# Tuning a minibinder against a DUF4440 domain

The starting design is a 75-residue helical minibinder, and the model cannot say with any certainty how it sits on its target, a DUF4440 domain-containing protein. The target sequence shown may be just one domain of that protein.

Target: MASVEQELLALERQFWTGGSKFYQENVDESCLIVFNRDMAGVMSNKDIAATVKNGNRWKDLEIKLKGLVTPSEDTTILSYEARATRESGGRYAALVSTGYAKRDGRWKMVFHQQTPLA

Starting design: SETEEFVRKLPTLVLRSVARVAVRELNKNPGMPEKEAQRAVRRIWEDTPPGMKIEDDEFKRLVRKIRRFVRRVNA

The predicted pose of the binder on its target:
Amino acid sequence: MASVEQELLALERQFWTGGSKFYQENVDESCLIVFNRDMAGVMSNKDIAATVKNGNRWKDLEIKLKGLVTPSEDTTILSYEARATRESGGRYAALVSTGYAKRDGRWKMVFHQQTPLA
Amino acid sequence: SETEEFVRKLPTLVLRSVARVAVRELNKNPGMPEKEAQRAVRRIWEDTPPGMKIEDDEFKRLVRKIRRFVRRVNA
């Protein structure tokens, strides 16, 4: 039994460790990205996928769901706390919000933002 | 500003983000040796939120471009 919550969390885990092929298949035609004042804006599927080439960028990923809203049957927004280890060994933590739109029966990422935690 | 004009010429949000931070860091020591600059920019790159990777040759070209800019504005 896979709820929308479980389905989207599985996608989120794969976005953290996956490569360009996973991004190409699961990001919409374009996606609003917000990481910081220098890295915010709309990026195309192609440009986003190019940023993650080989995958496996994060280790020891832990996700704790904070909430989920469904503005329509084809739109879901979720938020969670993520904790992970960079390839370089440093720890990272952030509050994450991701928006999905349903396209031809599949969820595609249309929005993603991270708020780094201290 | 000269920094904003410089970074606007870079093709992606990721490259502009890294370059902006790198210019600030390298301006602390404009005469920094190239290998030291490479290490500093590598740390900035590795700290990007997506954890992105870059080919070594592309990375070295980026560092040289940033270094050239920093040295020019501090001449």
């Amino acid at each position: 039994m896979a709820s929308v919550e479980q389905e989207l969390l599985a996608l989120e885990r794969q976005f953290w460790t996956g490569g360009s092929k996973f991004y190409q298949e699961n990001v919409d035609e374009s996606c609003l990205i917000v990481f910081n004042r220098d890295m915010a804006g709309v990026m195309s599927n192609k440009d986003i996928a190019a940023t993650v080439k080989n995958g496996n960028r994060w280790k020891d990923l832990e996700i704790k769901l904070k909430g989920l809203v469904t503005p329509s049957e084809d739109t879901t927004i979720l938020s969670y706390e993520a904790r992970a280890t960079r390839e370089s060994g440093g720890r990272y933590a952030a509050l994450v919000s991701t928006g999905y739109a349903k396209r031809d029966g599949r969820w595609k990422m249309v929005f993603h933002q991270q708020t780094p935690l201290a | 500003s000269e920094t904003e004009e410089f970074v606007r010429k870079l093709p992606t949000l990721v490259l502009r983000s890294v370059a902006r931070v790198a210019v600030r860091e390298l301006n602390k020591n404009p005469g920094m040796p190239e290998k030291e600059a490479q290490r500093a920019v590598r740390r900035i790159w590795e700290d990007t939120p997506p954890g992105m990777k870059i080919e070594d040759d592309e990375f070295k070209r980026l560092v040289r471009k940033i270094r050239r800019f920093v040295r020019r504005v501090n001449a």

Every structure and outcome here is computed rather than measured, so the effects on binding may be mistaken. Each variant is built from the parent sequence, meaning the best design so far, and is compared with it. Mutations are always in the binder.

## Helix 2 and the loop after helix 3

What happens when Leu13 in helix 2 goes to His and Pro50 in the loop goes to Phe?

Result: Predicted affinity falls. Neither the parent sequence nor the variant has a dependable placement on the target, so contacts cannot explain the loss, and it cannot be assigned to either mutation alone.

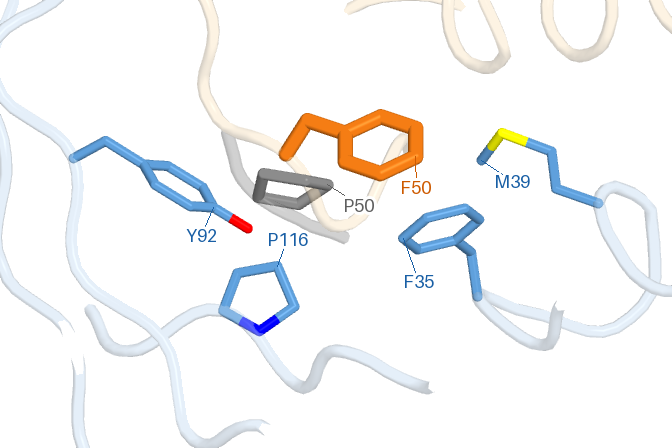
Pro50 to Phe near target Phe35, Met39, Tyr92 and Pro116, with the old binder laid onto the new pose; in the close-ups, old side chains are gray, new ones orange and target residues blue. Each close-up shows one of several predicted models, with close polar atoms joined by dashes; some don't hold up in repeat predictions, and the text doesn't count them.

How does the binder respond to Arg20 to Ile, in helix 2?

Result: The mutation is expected to hurt. A long, positively charged side chain gives way to a branched hydrocarbon, but with the pose uncertain before and after, no particular contact can be blamed.

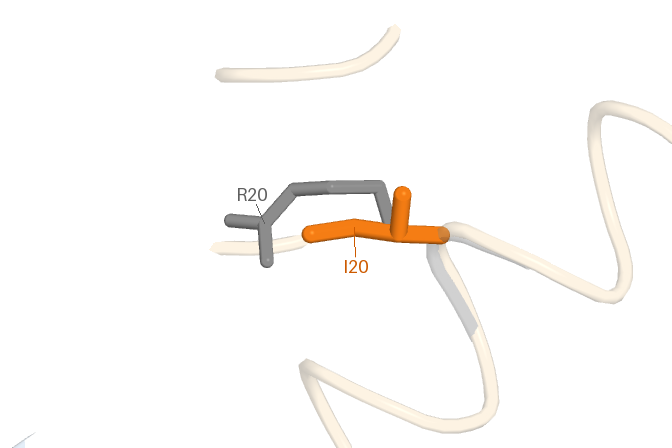
Arg20 to Ile, with the old binder laid onto the new pose and no target residue near enough to draw.

What about Ser17 to Arg, one turn earlier in the same helix?

Result: This variant is predicted to bind more weakly. Arginine brings much more bulk than serine, along with a charge. Either could be the trouble, and the pose remains too vague to tell.

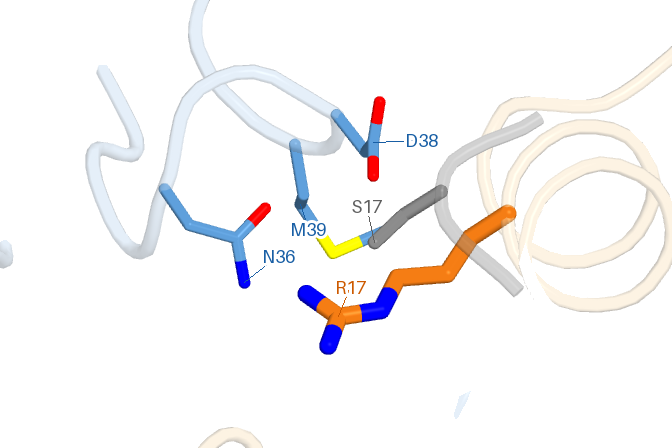
Ser17 to Arg beside target Asn36, Asp38 and Met39.

Suppose Asp47 to Gly, in helix 3, is combined with Pro50 to Leu?

Result: Predicted affinity hardly moves. Both mutations give the backbone more freedom, and the binder still finds no definite seat. The parent sequence stays as it is.

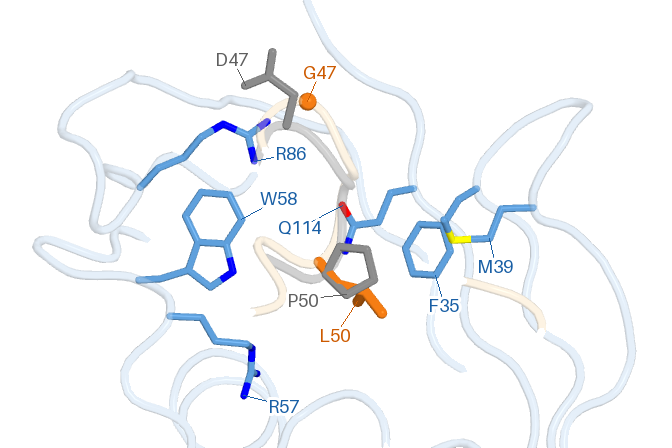
Pro50 to Leu and Asp47 to Gly, with target Phe35, Met39, Arg57, Trp58, Arg86 and Gln114.

And what does Pro50 to Met do by itself?

Result: It is predicted to be harmless, but brings no gain and is not kept. A flexible hydrophobic side chain here is not enough to settle the pose.

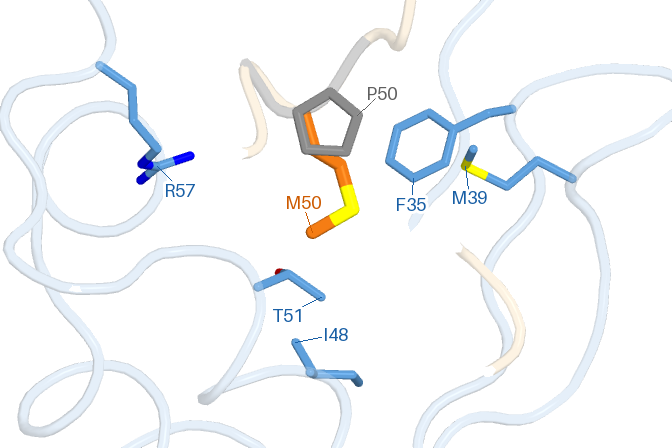
Pro50 to Met among target Phe35, Met39, Ile48, Thr51 and Arg57.

What follows from Pro49 to Asp, next door in the loop?

Result: The change is predicted to be harmful. It replaces a rigid, nonpolar ring with a negatively charged side chain, though there are no trustworthy contacts to show why that matters.

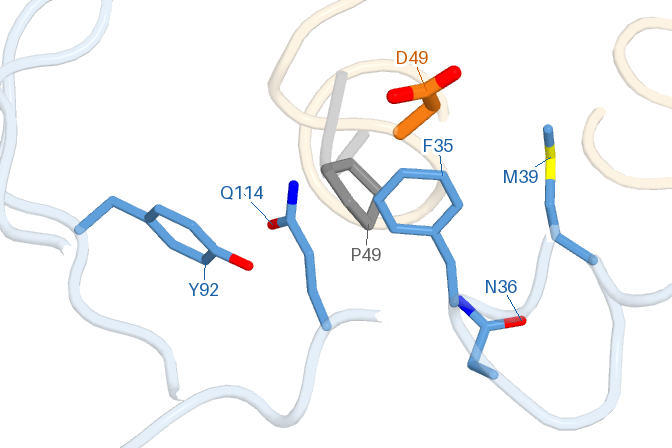
Pro49 to Asp near target Phe35, Asn36, Met39, Tyr92 and Gln114.

## Along the helices and into the loop

How does Arg20 to Tyr fare in helix 2?

Result: Predicted affinity drops. Like isoleucine, tyrosine removes the charge and puts a bulky group close to the backbone. The placement is again unresolved, so the cause is unknown.

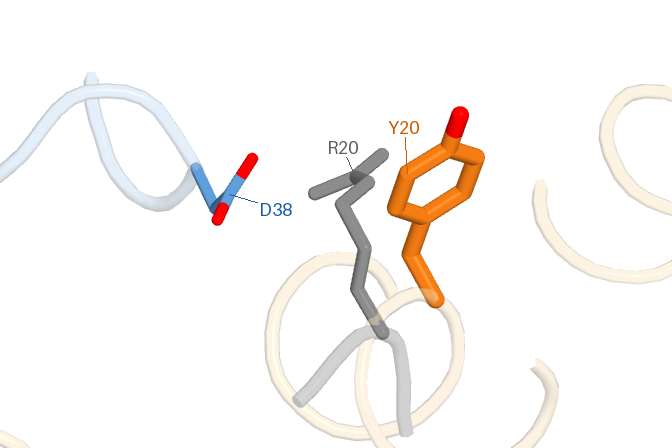
Arg20 to Tyr, with target Asp38.

What if helix 3 receives both Glu46 to Tyr and Asp47 to Trp?

Result: The pair is expected to hurt. Large aromatic rings replace neighboring acids without giving the binder a clear position, and their separate effects cannot be read. The starting design is still the parent sequence.

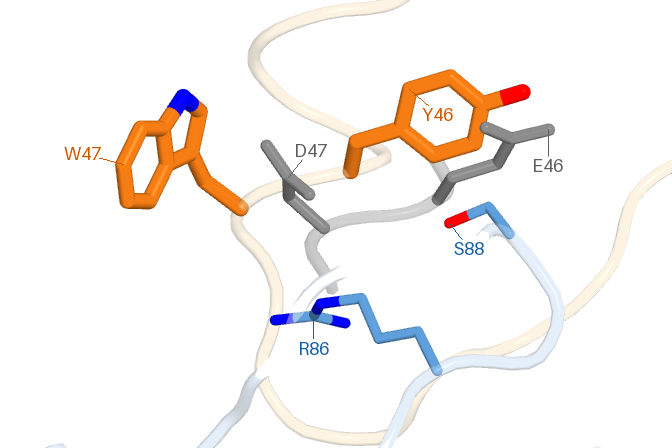
Glu46 to Tyr and Asp47 to Trp, with target Arg86 and Ser88.

What comes of Val21 to Gly, in helix 2?

Result: Predicted affinity rises, and this variant becomes the parent sequence. The binder now has a pose that can be interpreted, in which Gly21 only grazes target Asp38. Glycine usually costs a helix some stability and offers almost nothing to touch, so the likely benefit is room: removing the valine side chain may let the helix approach the target loop that carries Asp38.

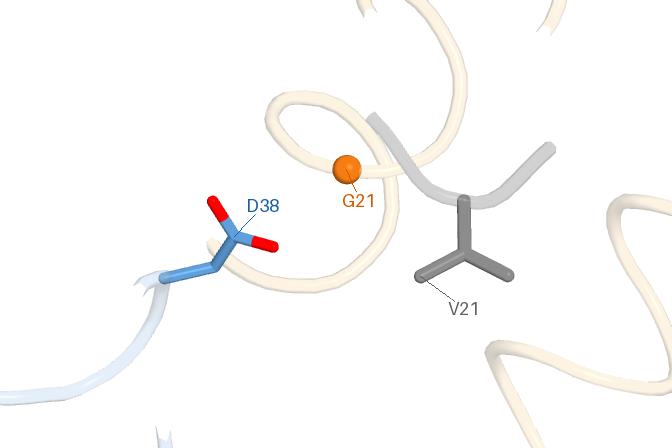
Val21 to Gly beside target Asp38.

What happens in the binder's loop with Pro49 to Thr and Lys53 to Glu together?

Result: The variant is predicted to bind far more tightly, and both mutations are carried forward. Before, binder Pro49 rests on target Phe35, and binder Lys53 forms a salt bridge with target Glu87. Afterward the pose shifts, and Thr49 lies against target Met39. Glu53 forms a salt bridge with target Arg57, nestles against target Val52 and Lys53, and makes a backbone-to-backbone hydrogen bond with target Thr51.

The shift reaches other binder residues. Gly51 gains a backbone hydrogen bond to target Arg57, Leu13 meets target Gly41, and Val14 moves from target Thr51 to Met43. Arg20 loses its hydrogen bond to the backbone of target Asp38. An acid plausibly suits this positively charged target loop, but the mutations arrive together, so neither can take the credit alone.

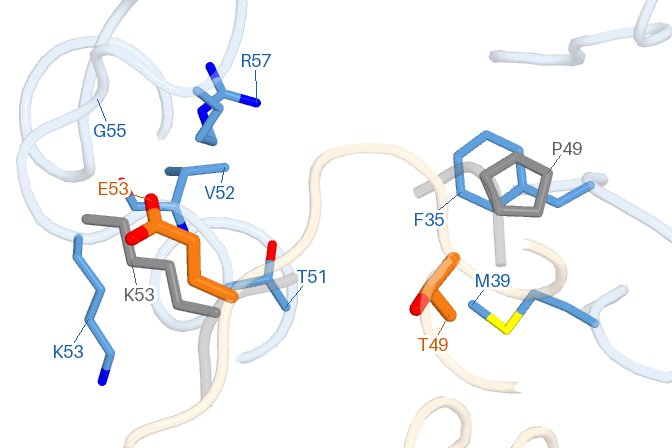
Lys53 to Glu and Pro49 to Thr, with the old binder laid onto the new pose, among target Phe35, Met39, Thr51, Val52, Lys53, Gly55 and Arg57.

## Around the start of helix 2

What does Val14 to Pro do, early in helix 2?

Result: It is expected to help, and it joins the parent sequence. Valine touches target Met43, while proline keeps that contact and also reaches Met39. Proline is often tolerated near the beginning of a helix, and its compact, nonpolar ring seems to suit these methionines. Farther away, binder Thr48 now touches and hydrogen-bonds to target Asn36, and Glu53 gains a hydrogen bond to the backbone of target Asn54. Some of the benefit may therefore come from the whole binder sitting a little differently.

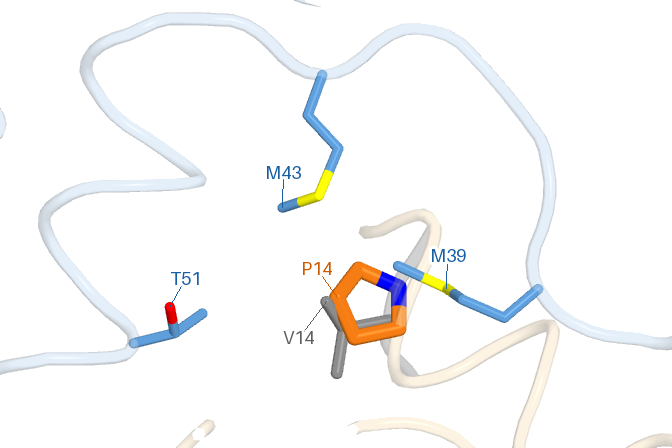
Val14 to Pro with target Met39, Met43 and Thr51.

How about Lys9 to Arg, in helix 1?

Result: Predicted affinity is essentially unchanged, and Lys9 stays. Neither side chain makes a lasting contact with the target, and the charge is the same, so there is little reason to expect a difference.

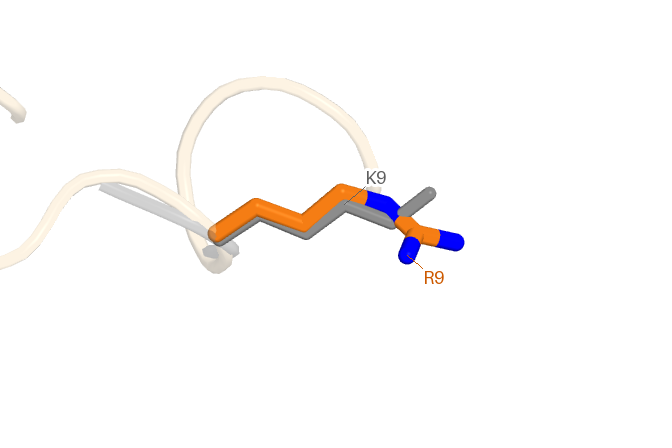
Lys9 to Arg, with no target residue close enough to show.

What is the effect of Leu13 to Thr in helix 2, along with Trp45 to Phe in helix 3?

Result: Together they are predicted to be helpful, and both enter the parent sequence. Leu13 lies against target Met39, Gly41 and Met43. The smaller Thr13 keeps Met43, and it also touches and hydrogen-bonds to target Asp47. Threonine's methyl and hydroxyl groups seem well matched to a spot where a methionine adjoins an acid.

Elsewhere, binder Pro14 gains contact with target Thr51, while binder Thr48 and Thr49 leave target Met39 and binder Met52 leaves target Phe35. Position 45 has no persistent target contact with either ring. It could still affect the binder's own packing, so the gain cannot be given to Thr13 alone.

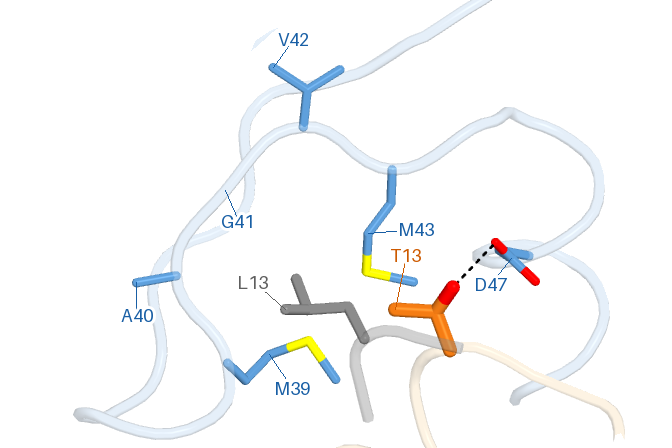
Leu13 to Thr beside target Met39, Ala40, Gly41, Val42, Met43 and Asp47.

## Helix 3, the loop and the middle of helix 2

What happens with Glu46 to Ile in helix 3 and Gly51 to Ala in the loop?

Result: Predicted affinity falls sharply. Glu46 lies against target Arg86 and forms a salt bridge with it, whereas isoleucine keeps the contact but cannot pair with the charge. Ala51 preserves the backbone hydrogen bond that Gly51 makes to target Arg57. The lost salt bridge is the natural suspect, although alanine might also strain a loop shaped around glycine.

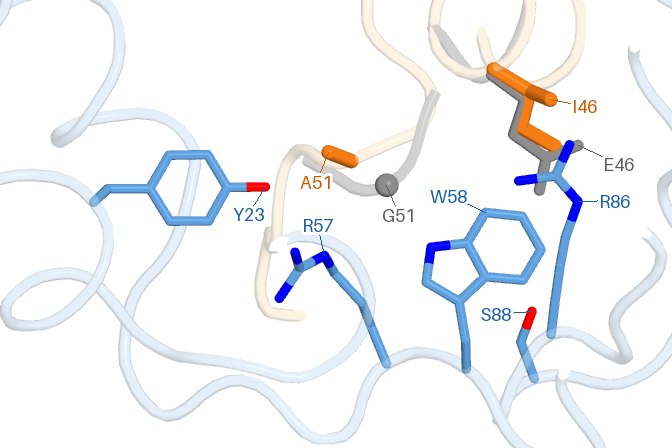
Gly51 to Ala and Glu46 to Ile, with target Tyr23, Arg57, Trp58, Arg86 and Ser88.

What does Arg20 to Val do in helix 2?

Result: The swap is expected to make little difference and is not adopted. Both arginine and valine merely brush target Asp38, which suggests that position 20 contributes little in this pose. Isoleucine and tyrosine lower predicted affinity here, but in the starting design with its uncertain placement, so those outcomes are not directly comparable.

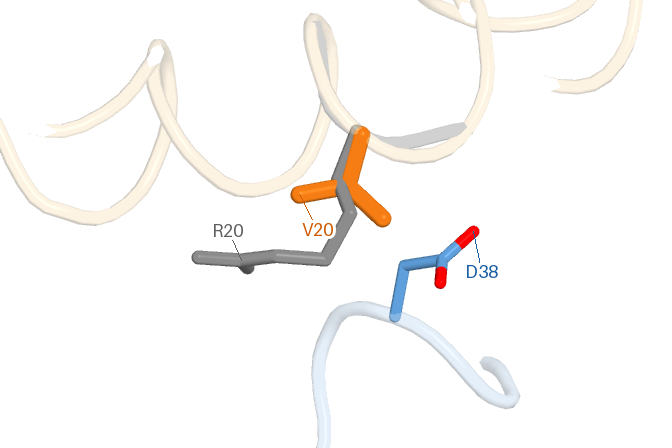
Arg20 to Val near target Asp38.

And how does the binder take Glu46 to Pro, in helix 3?

Result: It is predicted to bind much more weakly, and the parent sequence keeps Glu46. The glutamate's salt bridge to target Arg86 is gone, and the model can no longer place the binder reliably. Proline may also distort the helix, so this is not a pure test of charge. Still, every variant that replaces Glu46 has lower predicted affinity, which is consistent with the acid mattering.

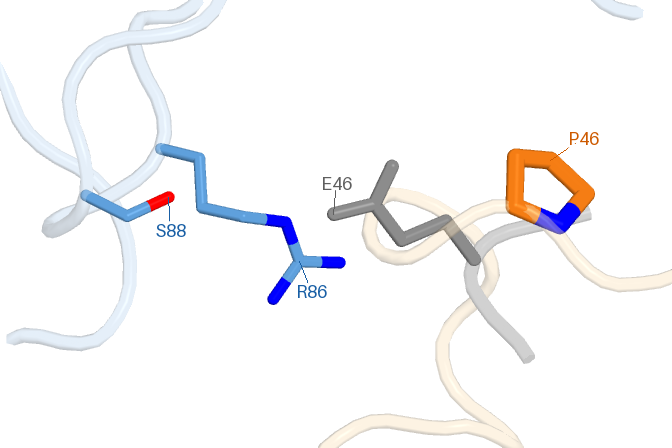
Glu46 to Pro with target Arg86 and Ser88.

## What the target favors

The best design overall carries Leu13 to Thr, Val14 to Pro, Val21 to Gly, Trp45 to Phe, Pro49 to Thr and Lys53 to Glu. It is predicted to bind far more tightly than the starting design, and its interface is modelled with confidence.

Final design: SETEEFVRKLPTTPLRSVARGAVRELNKNPGMPEKEAQRAVRRIFEDTTPGMEIEDDEFKRLVRKIRRFVRRVNA

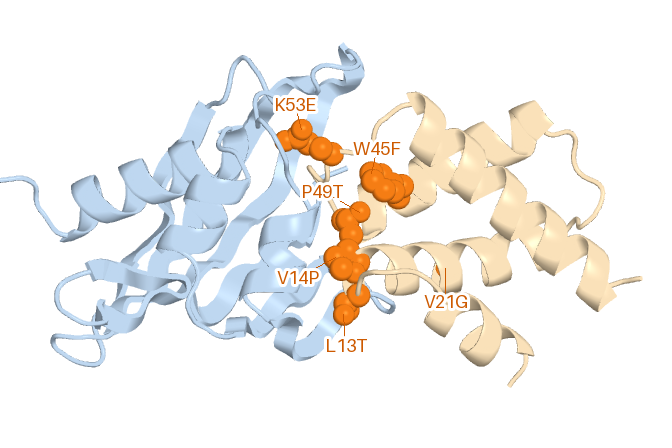
The final complex, with the target pale blue, the binder pale orange and the side chains that differ from the start shown as orange spheres.

Along helix 2, the predictions favor compact side chains. Binder Pro14 covers target Met39, Met43 and Thr51, and Thr13 combines contact with Met43 and a hydrogen bond to target Asp47. Binder Ser17 hydrogen-bonds to the backbone of target Asp38, and Gly21 appears to leave room nearby. Binder Arg24 forms a salt bridge with that same aspartate, despite lying close to the like charge of target Arg37.

In helix 3 and the loop, they favor acids facing the target's basic residues: binder Glu46 with target Arg86, Glu53 with target Arg57, and Glu55 with target Lys53. Glu53 also hydrogen-bonds to the target backbone at Thr51 and from Lys53 to Gly55. Between these acids, binder Thr48 hydrogen-bonds to target Asn36, Pro50 rests on target Phe35 and Tyr92, Gly51 offers its backbone to target Arg57, and Met52 touches target Thr51. Several of these binder residues, including Arg24, Thr48 and Glu55, are never varied, so their roles rest on the modelled structure alone.

The predictions argue most strongly against giving up the acid at binder position 46. More tentatively, they discourage valine at 21, arginine at 17 and aspartate at 49, all judged against or within designs of uncertain pose. Positions 9 and 20 make little or no contact in the final pose, and the swaps tried there once the binder is seated bring no predicted gain.